Biochemist: The target is a response regulatory domain-containing protein from Burkholderiaceae: MHDKTVCIIDDEMAMRQSLESLVRSMGVRVRLYASAEAFLEQGRSGPLHCIVCDIQMQRMSGIELLACLRAGRCDVPVIFVTAHPSARRLLEARRLGAMCVLEKPFDPRELVQWLMRALARC

The starting design is a 63-residue minibinder: MKLTPEEIKRLAKIFGKFYRATWRSAKKQPVPPPELMIRKLAEWFGLTLEEAREVYDEIEREQ

Predicted complex (target, then binder):
């Protein structure tokens, strides 16, 4: 796990910090972004093995980010988190190849299990 | 190989603080009910309810 890197993209600072603590507790390197745009500008270089991303963000949504990544043929695993799931959002995330969508509040063990699956593929 | 009691307590605090953050982010309540948090901590890490309550109290003090 020490050679793996996860990017966390969430516009809520408290949630971003708690995600960081959880992921670092797995022995995984973490990079943080407050927006999808910041990730696209700065986070595409260097090792990246999984993205944990909020769906609803002000400018570019997590689903729009995933669409952008897949259009550019980036196959990195993406795990979504969201406070506001909908059938439409879930279907679109699945069609774009998201690994899973976790509805807040969720059991931290669910995220750990999905991360272990994503990181094992690399 | 096996996590020490200190490592278990550290992870329990990380998981508990994370779970609380997911509640706040979901905008349902600012925090989960104390008894729910205590039960989750006990379940996640195989703690007695007394041990889980101690972890919960530490989370509250570090707020």
């Amino acid at each position: 796990m020490h050679d793996k890197t996860v990017c966390i993209i969430d516009d809520e600072m408290a949630m971003r910090q708690s995600l960081e603590s959880l992921v670092r507790s797995m022995g995984v390197r973490v990079r943080l972004y407050a927006s999808a745009e910041a990730f696209l500008e700065q986070g595409r270089s260097g090792p990246l093995h999984c993205i944990v991303c909020d769906i609803q963000m002000q400018r570019m949504s997590g689903i729009e980010l995933l669409a952008c990544l897949r259009a550019g043929r980036c196959d990195v695993p993406v795990i979504f988190v969201t406070a506001h799931p909908s059938a439409r959002r879930l279907l679109e995330a699945r069609r774009l190849g998201a690994m899973c969508v976790l509805e807040k509040p969720f059991d931290p063990r669910e995220l750990v299990q999905w991360l272990m699956r994503a990181l094992a593929r690399c | 190989m096996k996590l020490t009691p200190e490592e278990i307590k550290r992870l329990a605090k990380i998981f508990g603080k994370f779970y609380r953050a997911t509640w706040r982010s979901a905008k349902k309540q600012p925090v989960p009910p104390p008894e729910l948090m205590i039960r989750k901590l006990a379940e996640w890490f195989g703690l007695t309810l007394e041990e889980a309550r101690e972890v919960y109290d530490e989370i509250e003090r570090e707020q």

Where do they meet?

Structural biologist: The site includes the target's helical residues M15, L19, L22, P108 and R109, with E12 and K104 through D107 in loops. The binder's first helix lies across it, presenting I14, F15, F18, Y19, T22 and S25, while its second helix supplies E43 and W44. All the structures and outcomes here are computed predictions, not measurements.

Biochemist: With that as the parent sequence, what does T22->K do?

Structural biologist: Predicted binding is greatly reduced. The binder's T22 nestles against target M15, P105 and F106, and with lysine the model finds no reliable placement. A long, charged side chain probably fits poorly in that largely nonpolar spot.

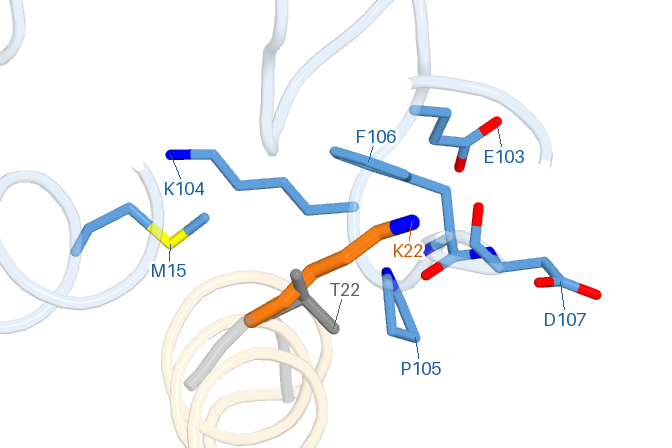
T22->K laid onto the parent's pose, with the old side chain gray, the new one orange, and target residues including M15, P105 and F106 blue. Only one of the repeated predictions is pictured each time, with dashes for its possible hydrogen bonds; a bond that most other predictions lack is treated as absent in the text.

Biochemist: What about L41->I, in the second helix?

Structural biologist: Predicted binding is essentially unchanged, so the parent stays. Neither side chain touches the target consistently, and exchanging these similar hydrophobic residues only reshuffles contacts elsewhere.

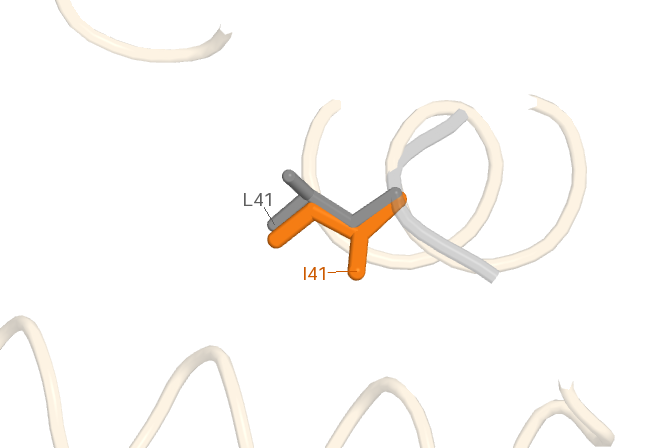
L41->I, with no target residue close enough to be drawn.

Biochemist: And F18->I/W44->I, one in each helix?

Structural biologist: That variant is less likely to bind, by the model. The pose shifts: binder position 18 loses target S18, L19, L22 and P108, while position 44 trades its packing against target D107 through R109 for a backbone hydrogen bond to R109. The smaller, branched residues may cover the site less well, though their effects can't be separated.

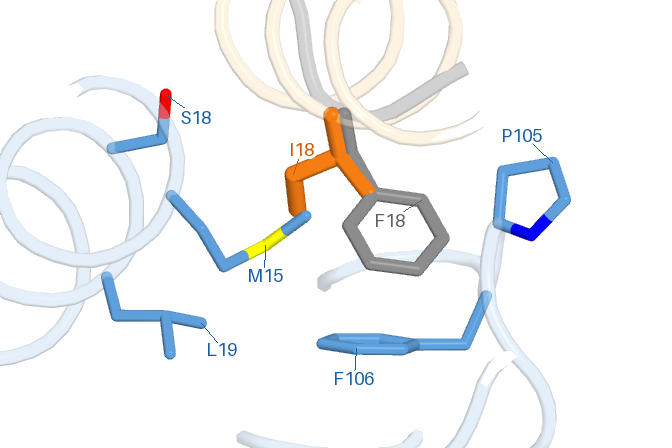
F18->I near target M15, P105 and F106, with the old binder laid onto the new pose.

Biochemist: How does S25->Q fare, late in the first helix?

Structural biologist: It reduces predicted binding. Glutamine keeps serine's hydrogen bonds to target E12 and K104, but the binder's T22 loses target F106. Perhaps accommodating the longer side chain nudges the helix.

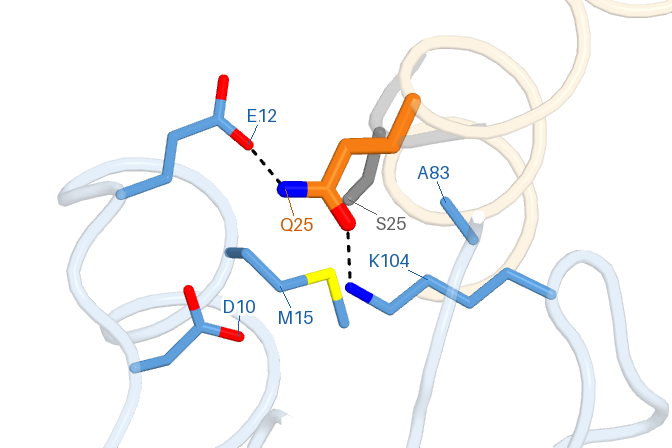
S25->Q beside target E12, M15 and K104.

Biochemist: And its neighbor, A26->L?

Structural biologist: Predicted binding is improved, and this becomes the parent sequence. Alanine rests against target K104, whereas leucine reaches P105. The binder's I14 also gains target S25, and its F15 gains target V112. The added packing may outweigh the loss of the hydrogen bonds from binder S25 to target E12 and K104.

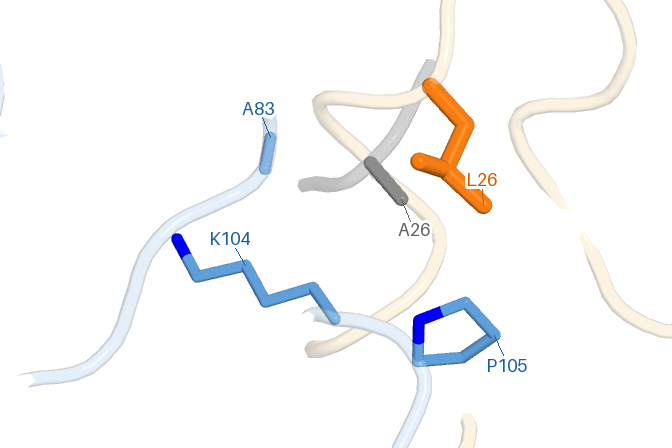
A26->L with target A83, K104 and P105.

Biochemist: What happens with V31->G, in the loop after that helix?

Structural biologist: The design is far less likely to bind, by the model. Neither residue has a steady partner on the target. Binder S25 regains its hydrogen bonds, but binder F15, F18 and A21 lose target V112, L111 and M15, respectively. Glycine could change how the loop holds the helix in this parent, though the contacts don't explain so large a drop.

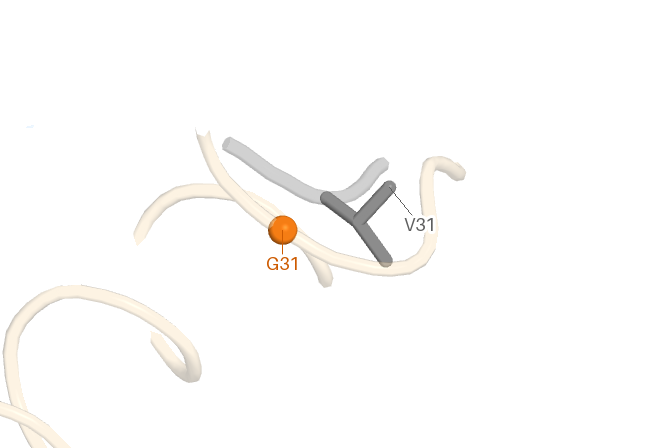
V31->G, with no target residue near enough to show.

Biochemist: Suppose the first helix carries F15->V/A21->Q.

Structural biologist: Predicted binding is sharply reduced, and no convincing complex emerges. In the parent, F15 lies against target L22, P108, R109 and V112, and A21 touches target M15. Valine may be too short, or glutamine too bulky; either could be responsible.

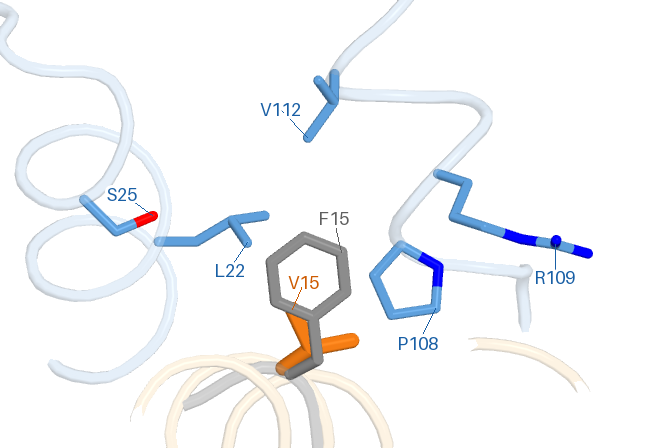
F15->V laid onto the parent's pose, near target L22, P108, R109 and V112.

Biochemist: What about F15->V/Y19->I?

Structural biologist: Again predicted binding is greatly reduced, with the binder's placement left uncertain. Its Y19 normally meets target F106 and P108, so this pair strips neighboring aromatic rings from the hydrophobic face. Valine at 15 is common to both variants, which casts suspicion on it without isolating it.

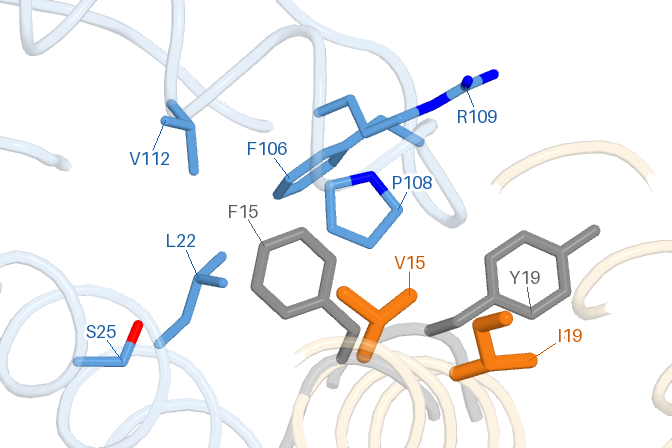
F15->V/Y19->I with target L22, F106, P108 and V112.

Biochemist: And F18->L/M37->L?

Structural biologist: This one is more likely to bind, by the model, and both mutations join L26 in the parent sequence. The binder's L18 keeps target M15, S18, L19, L22, F106 and P108, giving up L111, so a ring seems unnecessary here. Elsewhere, binder W44 gains target D107, while binder I14 and F15 lose target S25 and V112. Position 37, in the second helix, makes no lasting target contact but might affect the fold, so neither mutation gets sole credit.

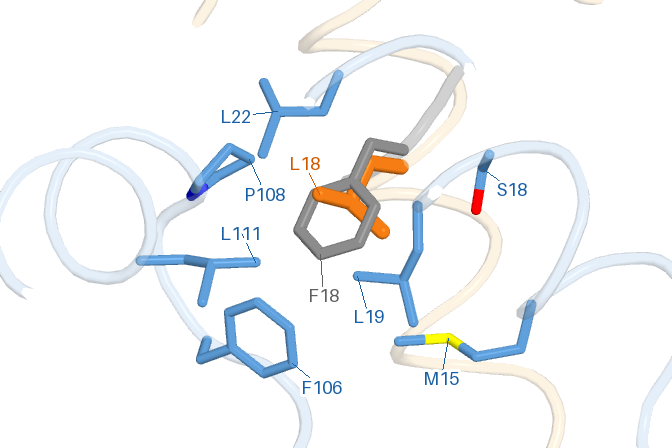
F18->L among target M15, L19, L22, F106 and P108.

Biochemist: What comes of I14->F/F15->P?

Structural biologist: Predicted binding is severely reduced. The original pair covers target S21, L22, P108 and R109, while the variant cannot be placed with confidence. Proline lacks the backbone NH that a helix uses for hydrogen bonding and may distort the first helix; phenylalanine at 14 could also crowd the interface.

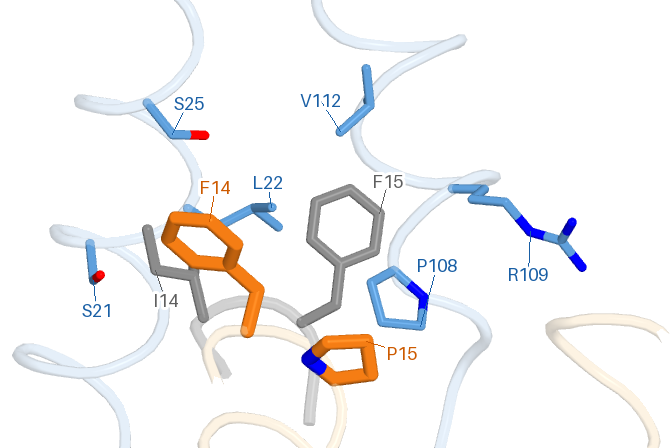
I14->F/F15->P facing target S21, L22, P108 and R109.

Biochemist: How about F15->H/R24->K, along the same helix?

Structural biologist: That leaves predicted binding about unchanged, and neither mutation is kept. Histidine still meets target L22 and P108, though not R109. Lysine touches target E12 without arginine's salt bridge. Retaining a flat ring and a positive charge may be enough in this parent.

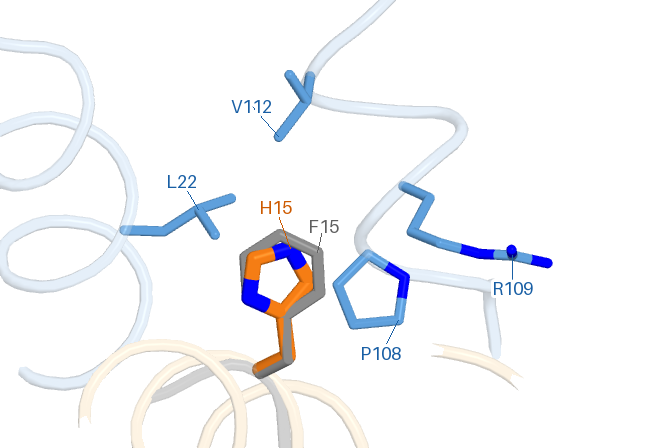
F15->H near target L22, P108 and R109.

Biochemist: And R24->H alone?

Structural biologist: Predicted binding is reduced. The salt bridge to target E12 disappears, and histidine finds no steady contact in its place. Being shorter and mostly neutral, it probably serves that acidic residue less well than arginine or lysine does.

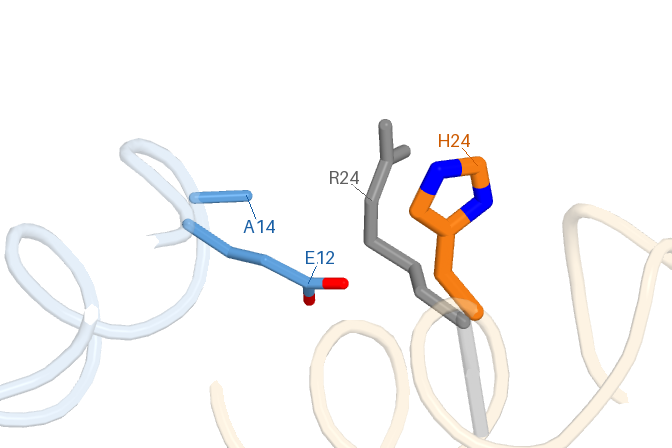
R24->H with target E12 and A14.

Biochemist: What does L26->A/V31->G give?

Structural biologist: It improves predicted binding and becomes the parent sequence. The restored alanine sits against target A83 and K104, where leucine meets P105. Binder Y19, A21 and S25 gain target P105, A14 and M15, respectively, while binder L18 loses M15 and G31 stays off the interface. Each mutation alone goes in the unfavorable direction in an earlier parent, so context evidently matters. Perhaps a small residue and a flexible loop seat the helix better together, or alongside L18 and L37.

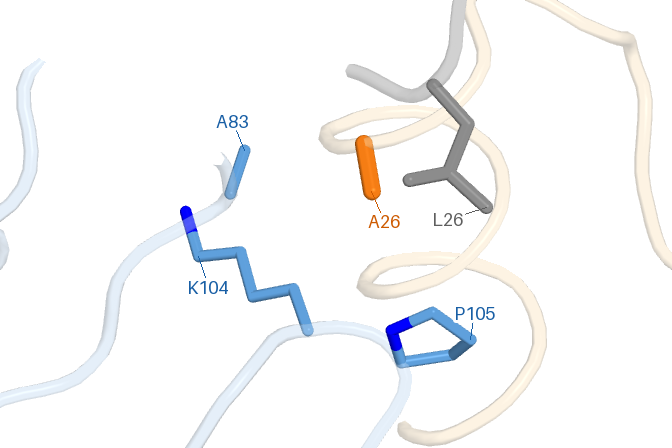
L26->A beside target A83, K104 and P105.

Biochemist: From there, what about F15->H/A26->L?

Structural biologist: By the model, that is much less likely to bind. Histidine loses target R109, leucine exchanges target K104 for P105, and the binder's K27 comes away from P105. Both substitutions are tolerated in earlier backgrounds. Leucine may suit the glycine-containing loop poorly, but these modest contact changes don't establish the cause.

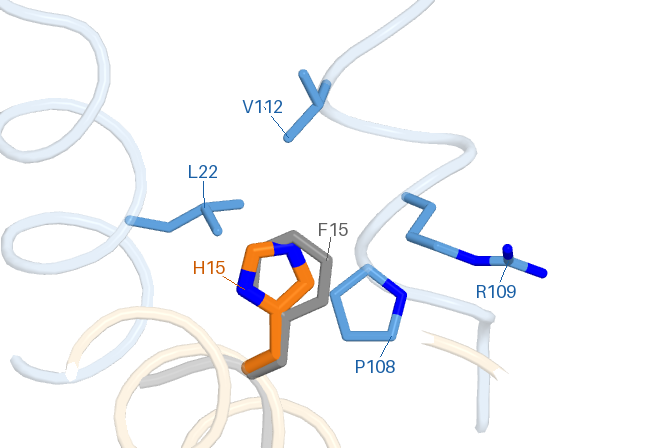
F15->H with target L22, P108, R109 and V112.

Biochemist: And L18->D/A21->Y?

Structural biologist: Predicted binding is drastically reduced, with no dependable bound arrangement. The binder's L18 sits among target L19, L22, F106 and P108, where burying aspartate's charge should be costly. Tyrosine may also overfill the space that A21 occupies beside target A14 and M15.

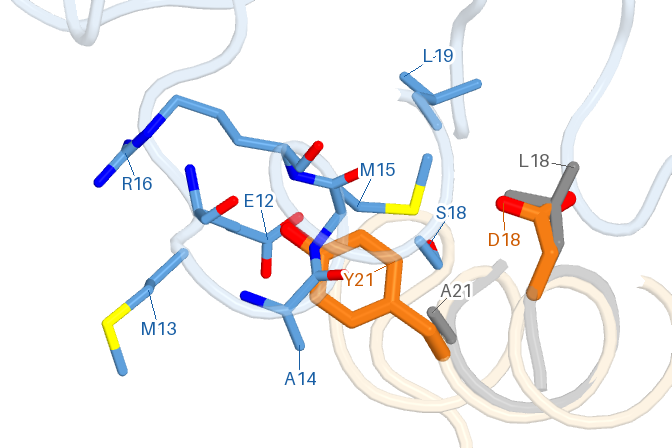
L18->D/A21->Y laid onto the parent's pose, near target A14, M15, S18 and L19.

Biochemist: How does S25->W/W44->R turn out?

Structural biologist: It is far less likely to bind, by the model, which gives no trustworthy pose. The binder's S25 hydrogen-bonds to target E12 and K104, an arrangement bulky tryptophan is unlikely to reproduce. Its W44 leans on target P108 and R109, so arginine there could bring like charges together. Either change might account for the result.

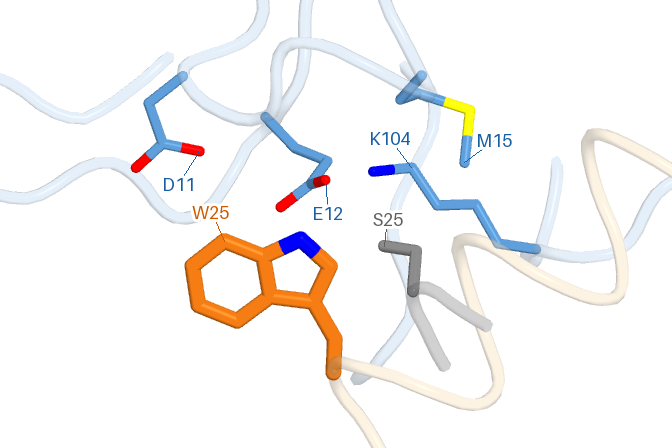
S25->W next to target E12, M15 and K104.

Biochemist: What about T22->Q/K27->I, both in the first helix?

Structural biologist: Predicted binding is roughly unchanged, and the parent is retained. Glutamine keeps target M15, P105 and F106, loses K104, and adds a hydrogen bond to the F106 backbone. Isoleucine touches target P105 as lysine does, while binder Y19 loses target F106. Position 22 can evidently take a longer neutral residue, suggesting that lysine's difficulty there involves charge more than length.

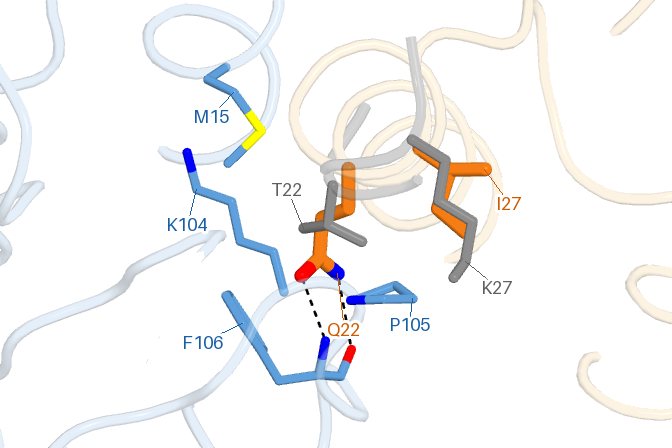
T22->Q/K27->I with target M15, K104, P105 and F106.

Biochemist: And F15->M?

Structural biologist: There is little change in predicted binding, so phenylalanine stays. Methionine reaches the same target residues, L22, P108 and R109. A long, flexible hydrophobic side chain can apparently stand in for the ring.

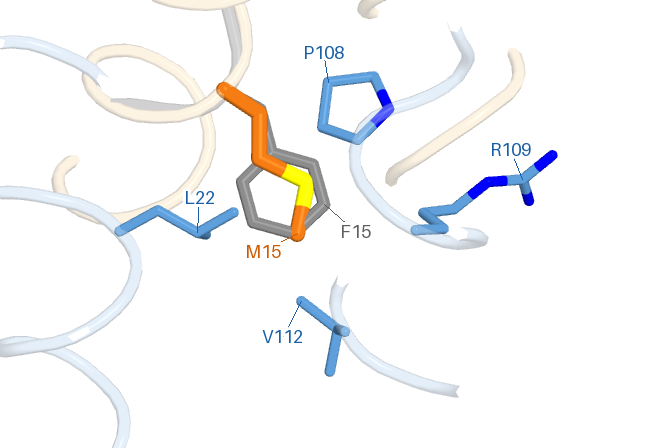
F15->M facing target L22, P108 and R109.

Biochemist: What is the effect of L11->I/K27->E?

Structural biologist: Predicted binding is reduced. The binder's L11 only grazes target S25, and isoleucine makes no steady contact. At the helix's end, glutamate loses lysine's contact with target P105, while binder A21 and A26 lose target A14 and A83. The charge reversal may unsettle that end, though the mutation at 11 could contribute.

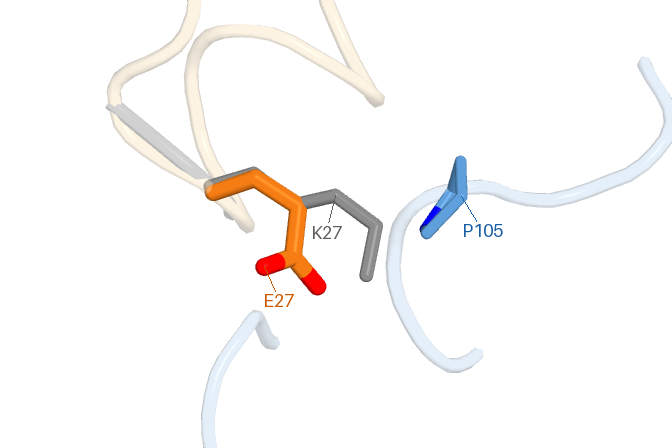
K27->E near target P105.

Biochemist: Which design is best overall?

Structural biologist: The one carrying F18->L/V31->G/M37->L, with alanine back at 26. Its predicted binding is greatly improved over the start, and its interface is modelled with confidence: MKLTPEEIKRLAKIFGKLYRATWRSAKKQPGPPPELLIRKLAEWFGLTLEEAREVYDEIEREQ

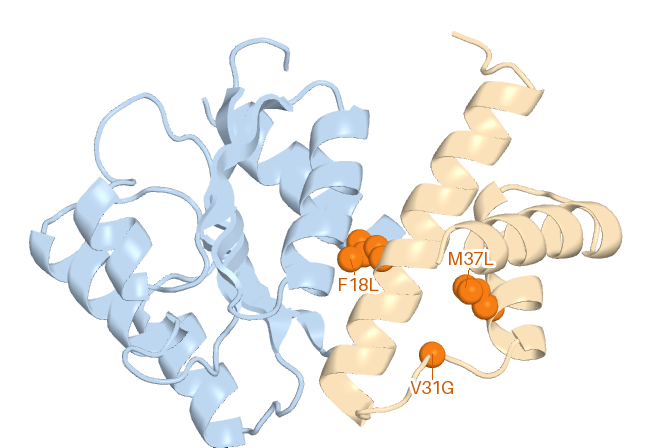
The whole final complex, with the target pale blue, the binder pale orange, and side chains that differ from the start as orange spheres.

Biochemist: So what does this target want from a binder?

Structural biologist: The predictions favor a helix with a hydrophobic face, here I14, F15, L18 and Y19, spread over target L19, L22, F106 and P108. Leucine suits binder position 18, and phenylalanine or methionine suits 15, where histidine is less dependable. Position 22 favors a neutral residue, threonine or glutamine, against target M15 and P105. From the second helix, W44 covers target P108 and R109.

At the polar edge, they favor a small hydrogen-bonding serine at binder position 25 for target E12 and K104, with positive charge nearby: arginine or lysine at 24, and K28, which forms the salt bridge to E12 in the final complex. Alanines at 21 and 26 fit that design, though the preferences at 26 and loop position 31 depend on the surrounding sequence.

They disfavor lysine at 22, histidine at 24 and glutamine at 25. Judging only from paired mutations, they also argue against charge at 18, valine or proline at 15, bulk at 21, glutamate at 27 and replacing W44 with isoleucine or arginine.